Nanobody substitutions at a helical surface of a Streptomyces DJ-1/PfpI domain protein

A leucine projecting from a helix, with a lysine beside it and an arginine one turn away, marked the centre of the site on the target, a DJ-1/PfpI domain-containing protein from Streptomyces. All structures and binding effects described here were computed, not measured.

Target sequence: MAPHRVAILVLPRVLPIDLGIPTQIFNTRPNTPYELTVCGGAGGSVMTSTGFTVGDTAGLPALAQADTIIVPGYWEYQRPPAPEVAAALKLAFSRGARIASICTGAFALAAAGLLDGRTVTTHWASADELETLYPGSGWTAVSSTSTTIRC

Starting nanobody: QVQLVESGGGLVQAGGSLRLSCAASGRIDDIHVMGWFRQAPGKERDIVAAIFFKYGMPYYADSVKGRFTISRDNAKNTVYLQMNSLKPEDTAVYYCNAIVYDEEEYEAYDSWGQGTQVTVSS

A model of the two together, with the target as the first chain:
């Protein structure tokens, strides 16, 4: 039984609570096994907005292989992610991965061209449940199917 | 701003091989990924293979691993898909894809070729 691979893309000055929400949710769902990977784009360490670091982050291969990618909010959102990260997000969308963001994480989805004219999915990976757990977080979810909302 | 021209499609017997080519022109410095998608009649367009220009990292769909190889000729801005051990299930229109990053708009977008037919007879 192959696990559902979830990658959480942490960008510079990631908001710790926005990182915490998806890590908690996908660790607390026993009915579907998840394989959770925290990805920092280039890998290595990523500074959070509150001054501690997330170490040992995975690089681009984790994004390329993920079934779901979640982009938590981050303070450095005026600077888009590195072009290769934006391209990896775009490719993942085109190959059928589900991509969601929290708060300012939507700027990375915008940099990947995922918000222009796309159908936003509110139900994949329990998007409604995610909004219920953290209302007002600004969840945005997209998929490659232009006509389908997944639950 | 980026144009893609595919070639190399055709009719081949099961077990045979084909090599697809995709030549990029225009603002080629803005390309970060090139690859191939395919669409069989009545099905959605699915990824086949891609190559990330940074580090030359390839990606393959599970259905083609071990049979298809993607490669890049940097001097010609051309990407190749070597398709070996072809099966009737590989019959589809194959589209070249490039993912381009617009530095002025800070946005990635797809560019697509017009497609080339691959038909694998049993």
């Amino acid at each position: 039984m192959a696990p559902h691979r979830v990658a959480i893309l942490v960008l510079p000055r990631v908001l710790p609570i926005d990182l915490g929400i998806p890590t908690q949710i996908f660790n607390t769902r026993p009915n579907t096994p998840y394989e959770l990977t925290v990805c920092g784009g280039a890998g290595g360490s990523v500074m959070t907005s509150t001054g501690f670091t997330v170490g040992d982050t995975a690089g681009l291969p984790a994004l390329a292989q993920a079934d779901t990618i979640i982009v938590p909010g981050y303070w450095e959102y005026q600077r888009p992610p590195a072009p290769e990260v934006a391209a990896a997000l775009k490719l993942a969308f085109s190959r059928g991965a589900r991509i969601a963001s929290i708060c300012t994480g939507a700027f990375a989805l915008a940099a990947a061209g995922l918000l222009d004219g796309r159908t936003v999915t509110t139900h994949w990976a329990s998007a409604d449940e995610l909004e219920t757990l953290y209302p007002g977080s600004g969840w945005t979810a997209v998929s490659s199917t232009s006509t389908t909302i997944r639950c | 701003q980026v144009q893609l021209v595919e070639s190399g499609g055709g009719l081949v017997q099961a077990g045979g091989s084909l090599r697809l080519s995709c030549a990029a022109s225009g603002r080629i410095d803005d390309i970060h990924v090139m690859g191939w998608f395919r669409q069989a009649p009545g099905k959605e367009r699915d990824i086949v293979a891609a190559i990330f220009f940074k580090y030359g990292m390839p990606y393959y769909a599970d259905s083609v691993k071990g049979r298809f190889t993607i490669s890049r000729d940097n001097a010609k801005n051309t990407v190749y898909l070597q398709m070996n051990s072809l099966k009737p299930e590989d019959t589809a229109v194959y589209y070249c894809n490039a993912i381009v990053y617009d530095e002025e708009e800070y946005e990635a977008y797809d560019s697509w070729g017009q497609g080339t037919q691959v038909t694998v007879s049993s």

In the starting model, binder residues V33, F37, I47, A50, F52 and I99 surrounded target L91, while binder K54 and D110 formed salt bridges with target E84 and K90, respectively. Each step was built on and compared with the template, the best design up to that point, which changed only where stated. Residues belong to the binder unless assigned to the target.

Step 1. V33D with A108I was expected to reduce affinity sharply. V33 had rested against target L91, and A108 had fitted against target A86 and A112, with a backbone hydrogen bond to target A111. The variant could not be placed reliably. A carboxylate beside leucine, or extra bulk where the backbones met, may have been responsible.

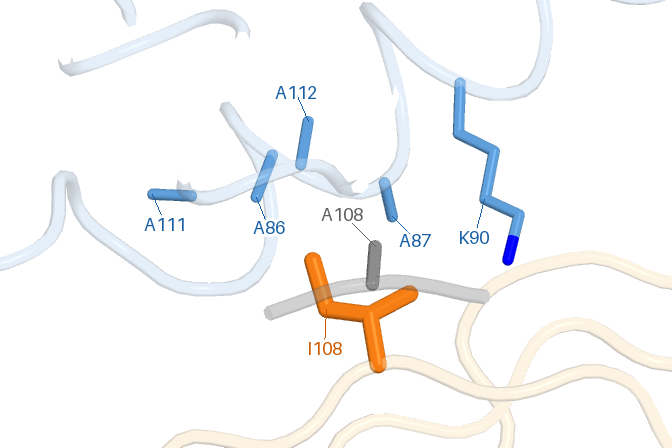
A108I near target A86, A111 and A112, with the old side chain in gray, the new one in orange and target residues in blue. Only one of the repeated predictions is pictured each time, with dashes for its possible hydrogen bonds; only those that persist from model to model count as bonds in the text.

Step 2. F52I with Y59K came out far behind in the prediction. In CDR2, F52 had covered target A64, A88 and L91, and Y59 had lain against target Q65 and R95. No dependable binding geometry emerged. Both rings were lost, and the lysine may have been repelled by target R95.

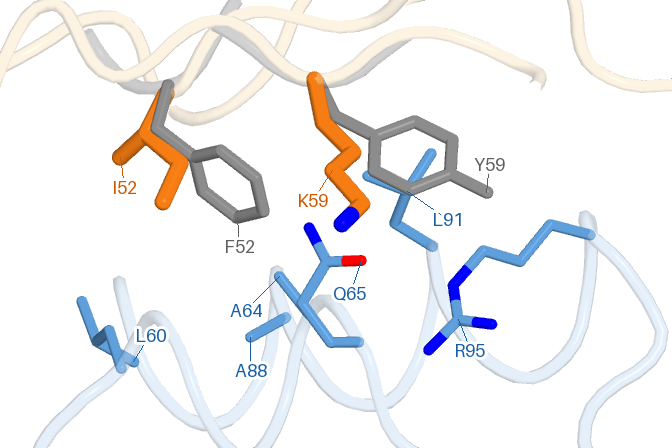
F52I and Y59K, overlaid on the template pose, near target A64, L91 and R95.

Step 3. Y59H with Y109V left predicted affinity essentially unchanged. H59 kept contact with target Q65 and exchanged target R95 for A64, while position 109 only grazed target K90 in either form. Neither tyrosine therefore appeared indispensable.

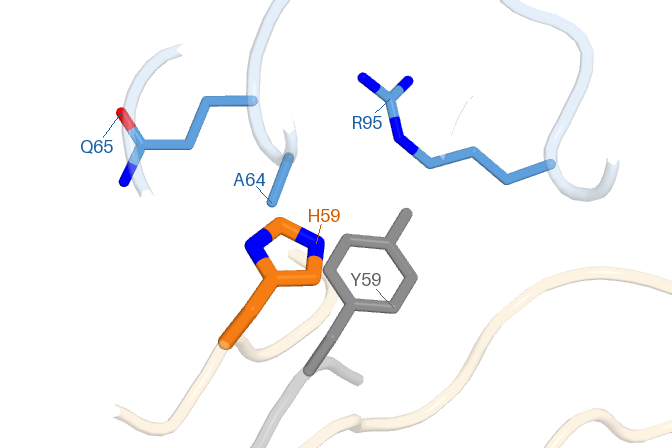
Y59H beside target A64, Q65 and R95.

Step 4. H32T, Y59F and I99M made binding much less likely, by the model. H32 had touched target P83, Y59 had met target Q65 and R95, and I99 had spanned target A87, K90 and L91. The variant's placement was too uncertain for contacts to identify a cause.

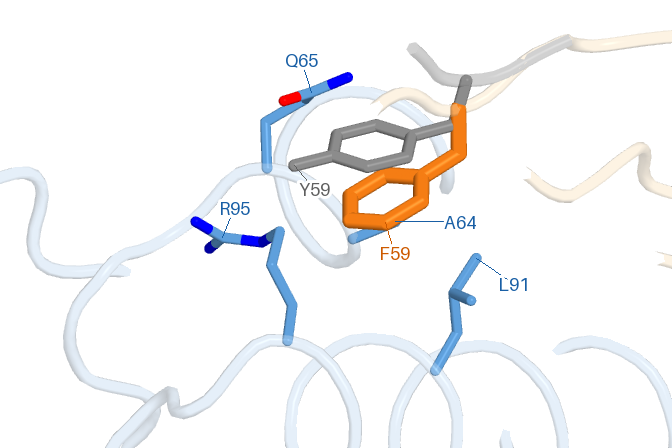
Y59F near target Q65, L91 and R95.

Step 5. With F52L and Y109P, the modelled interface deteriorated greatly. L52 reached only target L60, giving up the ring's contacts with target A64, A88 and L91. P109 remained marginal, but nearby E107 and D110 lost their packing against target G113 and K90. The missing ring or a proline-distorted CDR3 could have accounted for the decline.

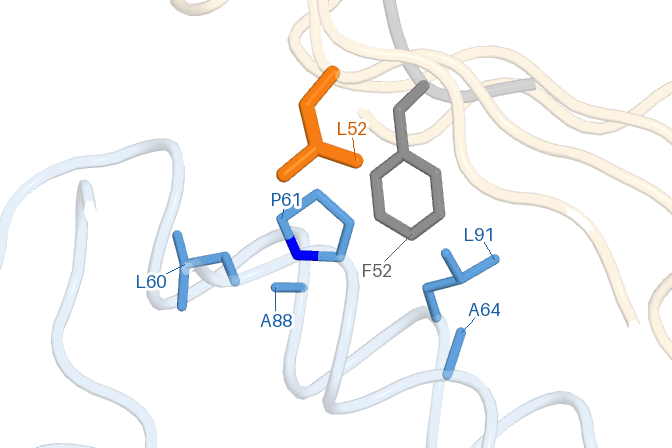
F52L among target L60, A64, A88 and L91.

Step 6. I99Y, Y106S and E107I were expected to hurt considerably. The original side chains had contacted the target's L91 helix, P80 and G113, respectively, and no credible complex was obtained without them. Removing the negative charge near target D116 was not enough, perhaps because Y99 crowded the centre or S106 offered too little surface.

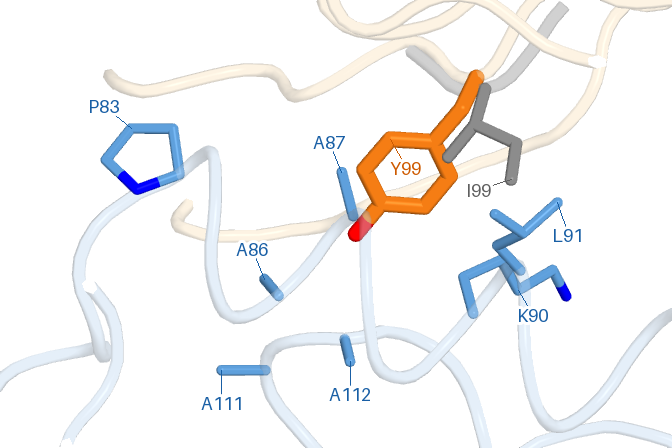
I99Y near target A87, K90 and L91.

Step 7. Y106H with D110E was expected to enhance affinity, and both entered the template. H106 preserved the ring contact with target P80. E110 still lay against target K90 and hydrogen-bonded to target S94, but lacked the salt bridge. F52 shifted from target A64 toward L60 and P61, while V33 and A50 left target L91. These contacts did not readily explain the gain.

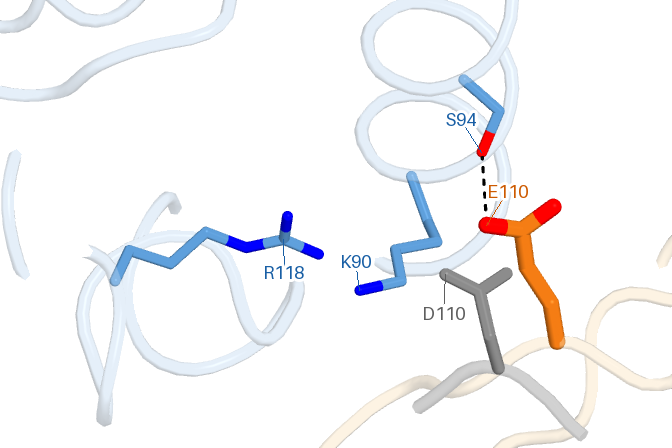
D110E with target K90, S94 and R118.

Step 8. F52Y, K54S and M57Y came out about level with the template in the prediction. Y52 covered target A64, A88 and L91, and Y57 took over the methionine's contact with target P61. The short S54 scarcely reached target E84, which lysine had contacted. The substitutions may have been neutral or may have offset one another.

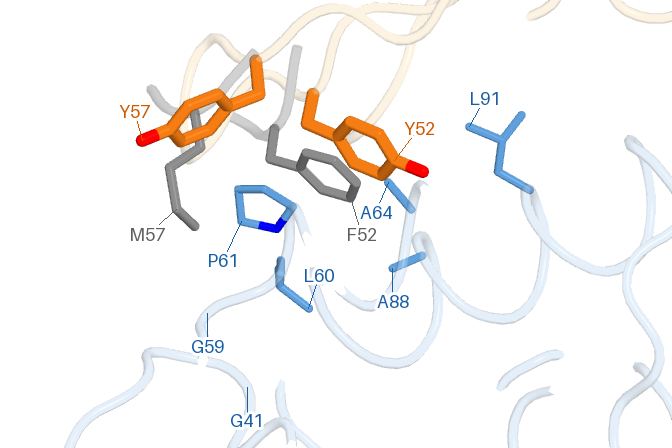
F52Y and M57Y near target P61, A64, A88 and L91.

Step 9. Y55P with A108N was expected to reduce affinity substantially. Y55 had touched target A42, whereas proline only brushed target L60. N108 lost the alanine's close packing and its backbone hydrogen bond to target A111, and Y101 and H106 lost contact with target A86 and P80. A larger side chain at 108 may have lifted CDR3 from the surface.

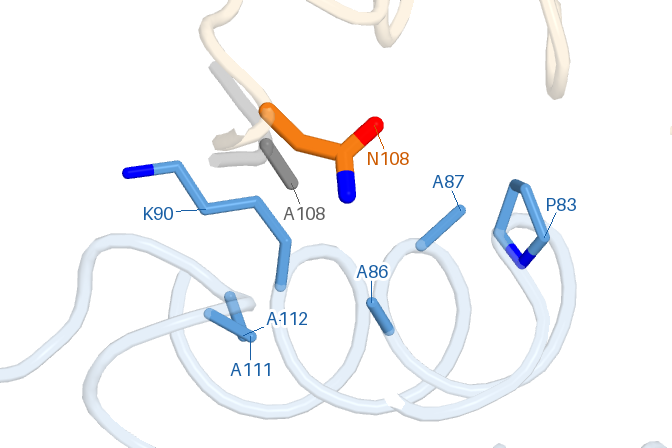
A108N near target A86, K90, A111 and A112.

Step 10. Y101G, H106D and E110M caused the modelled interface to deteriorate markedly. The rings at 101 and 106 had covered target P80, P83 and A86, whereas glycine and aspartate made only glancing contacts. M110 stayed against target K90 and S94 without the hydrogen bond. Lost packing on the prolines plausibly contributed.

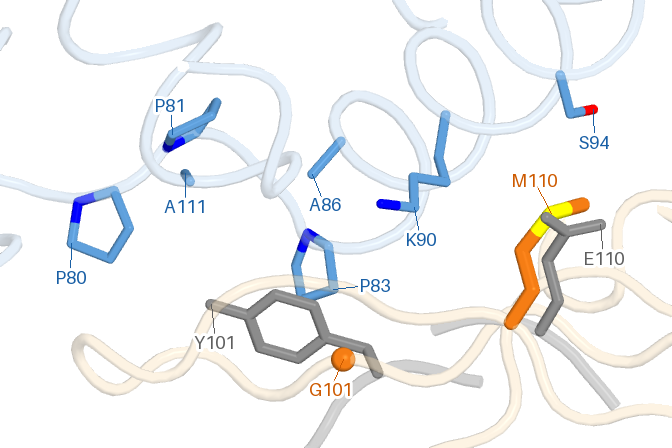
Y101G and E110M with target P83, A86, K90 and S94.

Step 11. V33K, E107D and Y109W left the nanobody far less likely to bind, by the model. V33 had contacted target A87, E107 had sat near target D116, and Y109 had been peripheral. No reliable pose was found. Lysine probably suited the nonpolar centre poorly, and aspartate would have retained the like-charge pairing.

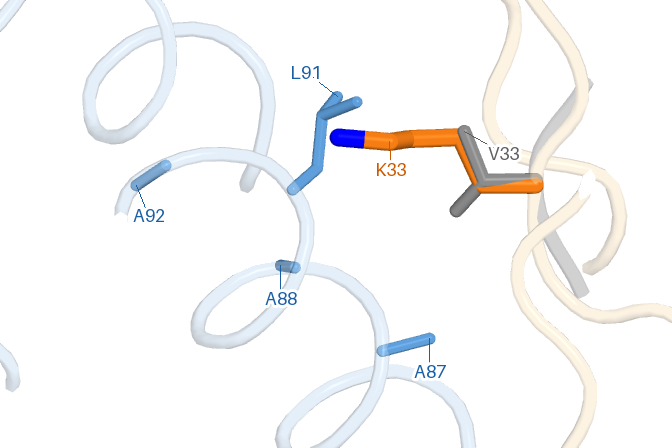
V33K, overlaid on the template pose, near target A87, A88 and L91.

Step 12. With F52Y, M57Y and E107R, the modelled interface improved, and all three were carried forward. Y52 traded target L60 and P61 for A64 while keeping A88 and L91, and Y57 lay on target P61. R107 replaced a likely repulsion from target D116 with a salt bridge. Because both tyrosines had appeared in step 8 without net benefit, the charge reversal was a plausible contributor, although this variant also differed by retaining K54.

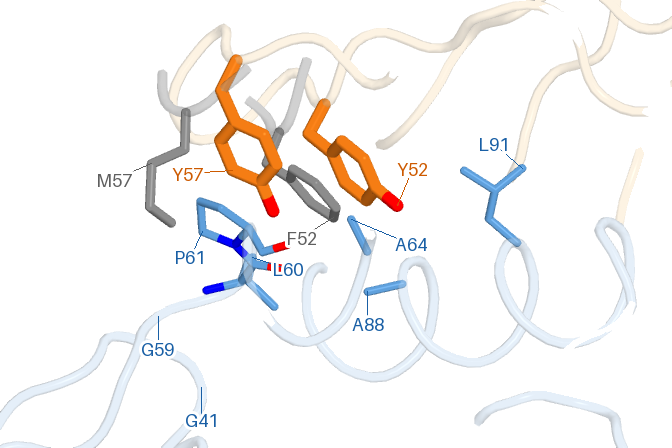
F52Y and M57Y with target L60, P61, A64 and L91.

Step 13. Y59K with Y101H was expected to hurt severely. The tyrosines had rested on target Q65 and R95 and on target P83 and A86, respectively, and the variant had no well-defined placement. As in step 2, lysine may have been repelled by the target arginine; histidine also offered less nonpolar surface at 101.

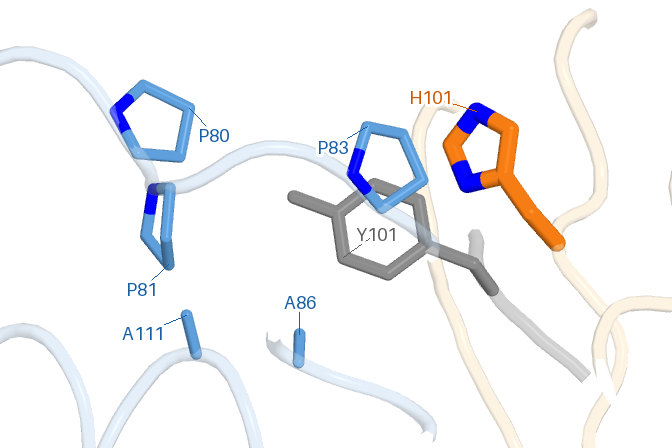
Y101H, overlaid on the template pose, near target P80, P83 and A86.

Step 14. Y59W, I99Y and Y109R fell far behind in the prediction. W59 gained a hydrogen bond to the backbone of target A64, Y99 gained one to target S94 while leaving target A87, and R109 remained marginal. However, F37 and I47 separated from target L91, and K54 from target E84. The bulkier residues may have disturbed the overall fit despite their new bonds.

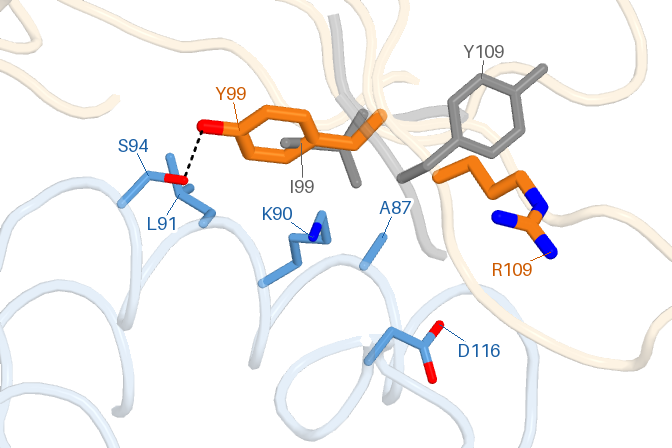
I99Y and Y109R near target K90, L91, S94 and D116.

Step 15. Y101W with E110D was expected to enhance affinity, and this variant became the template. W101 kept the contacts with target P83 and A86 and extended to target P80 and A111, consistent with a broad indole suiting this proline- and alanine-rich patch. The restored D110 exchanged the hydrogen bond to target S94 for a salt bridge with target K90. K54 also regained its bridge to target E84, although F37 and I47 left target L91. Either substitution could have supplied the benefit.

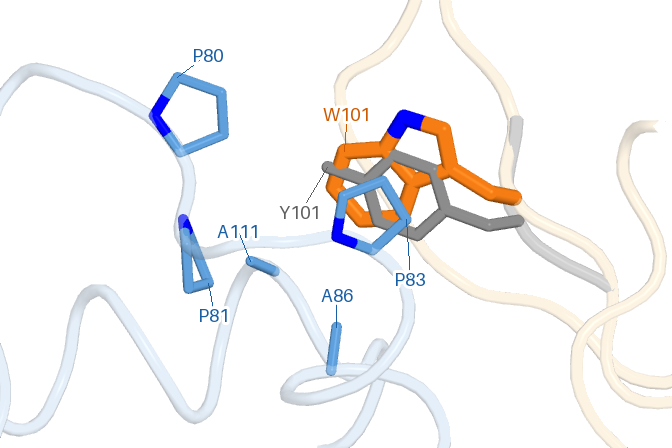
Y101W among target P80, P83, A86 and A111.

Step 16. V33Y, Y59K and D110T were expected to reduce affinity greatly. The replaced residues had engaged target L91, R95 and K90, respectively, and the model could not position the variant with confidence. Crowding at the leucine, repulsion at the arginine and removal of a salt bridge were all possible causes.

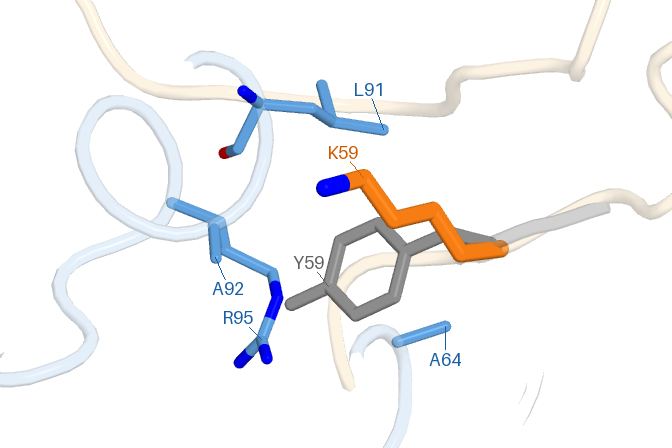
Y59K, overlaid on the template pose, near target A64, L91 and R95.

Step 17. Y55M, H106L and A108W came out far behind in the prediction. M55 maintained contact with target L60, but L106 lost target P80. W108 spread across target P83, A86, A87, K90 and A112, yet lacked the backbone hydrogen bond to target A111. It may have displaced its neighbours, since H32 and W101 both lost target P83, and W101 also lost target P80.

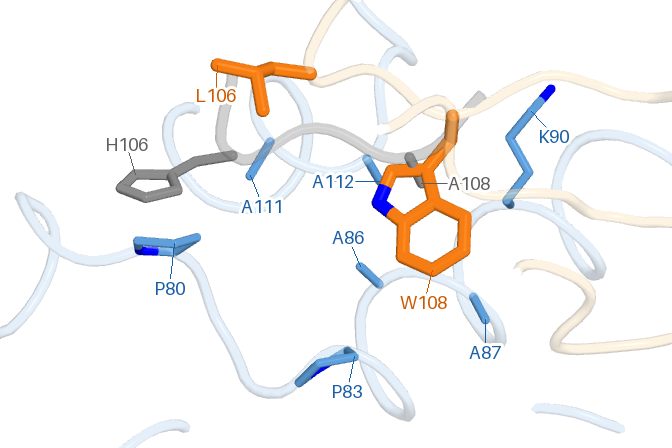
A108W and H106L near target P80, P83, A111 and A112.

The best design was that of step 15, which differed from the start by F52Y, M57Y, Y101W, Y106H and E107R. It came out far ahead of the starting nanobody in the prediction, with a confidently modelled interface.

Final nanobody: QVQLVESGGGLVQAGGSLRLSCAASGRIDDIHVMGWFRQAPGKERDIVAAIYFKYGYPYYADSVKGRFTISRDNAKNTVYLQMNSLKPEDTAVYYCNAIVWDEEEHRAYDSWGQGTQVTVSS

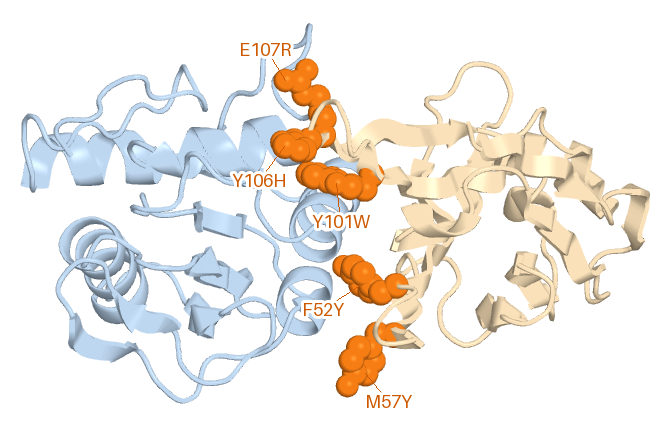
The final complex, with the target in pale blue, the binder in pale orange and side chains that differ from the start as orange spheres.

Overall, the predictions favored a largely nonpolar enclosure for target L91, formed by V33, A50, I99 and an aromatic residue at 52. They also favored rings against the target prolines: Y57 on P61, W101 on P80 and P83, and H106 on P80. Around these, binder K54, R107 and D110 complemented the charges of target E84, D116 and K90. Position 108 appeared to need a small side chain, allowing its backbone to bond with target A111, while position 59 accommodated tyrosine or histidine.

The predictions disfavored variants with charge or bulk at 33, aliphatic residues at 52, lysine at 59, methionine or tyrosine at 99, smaller residues at 101, no ring at 106 or larger residues at 108. Because substitutions were always combined, these preferences at individual positions remained inferences.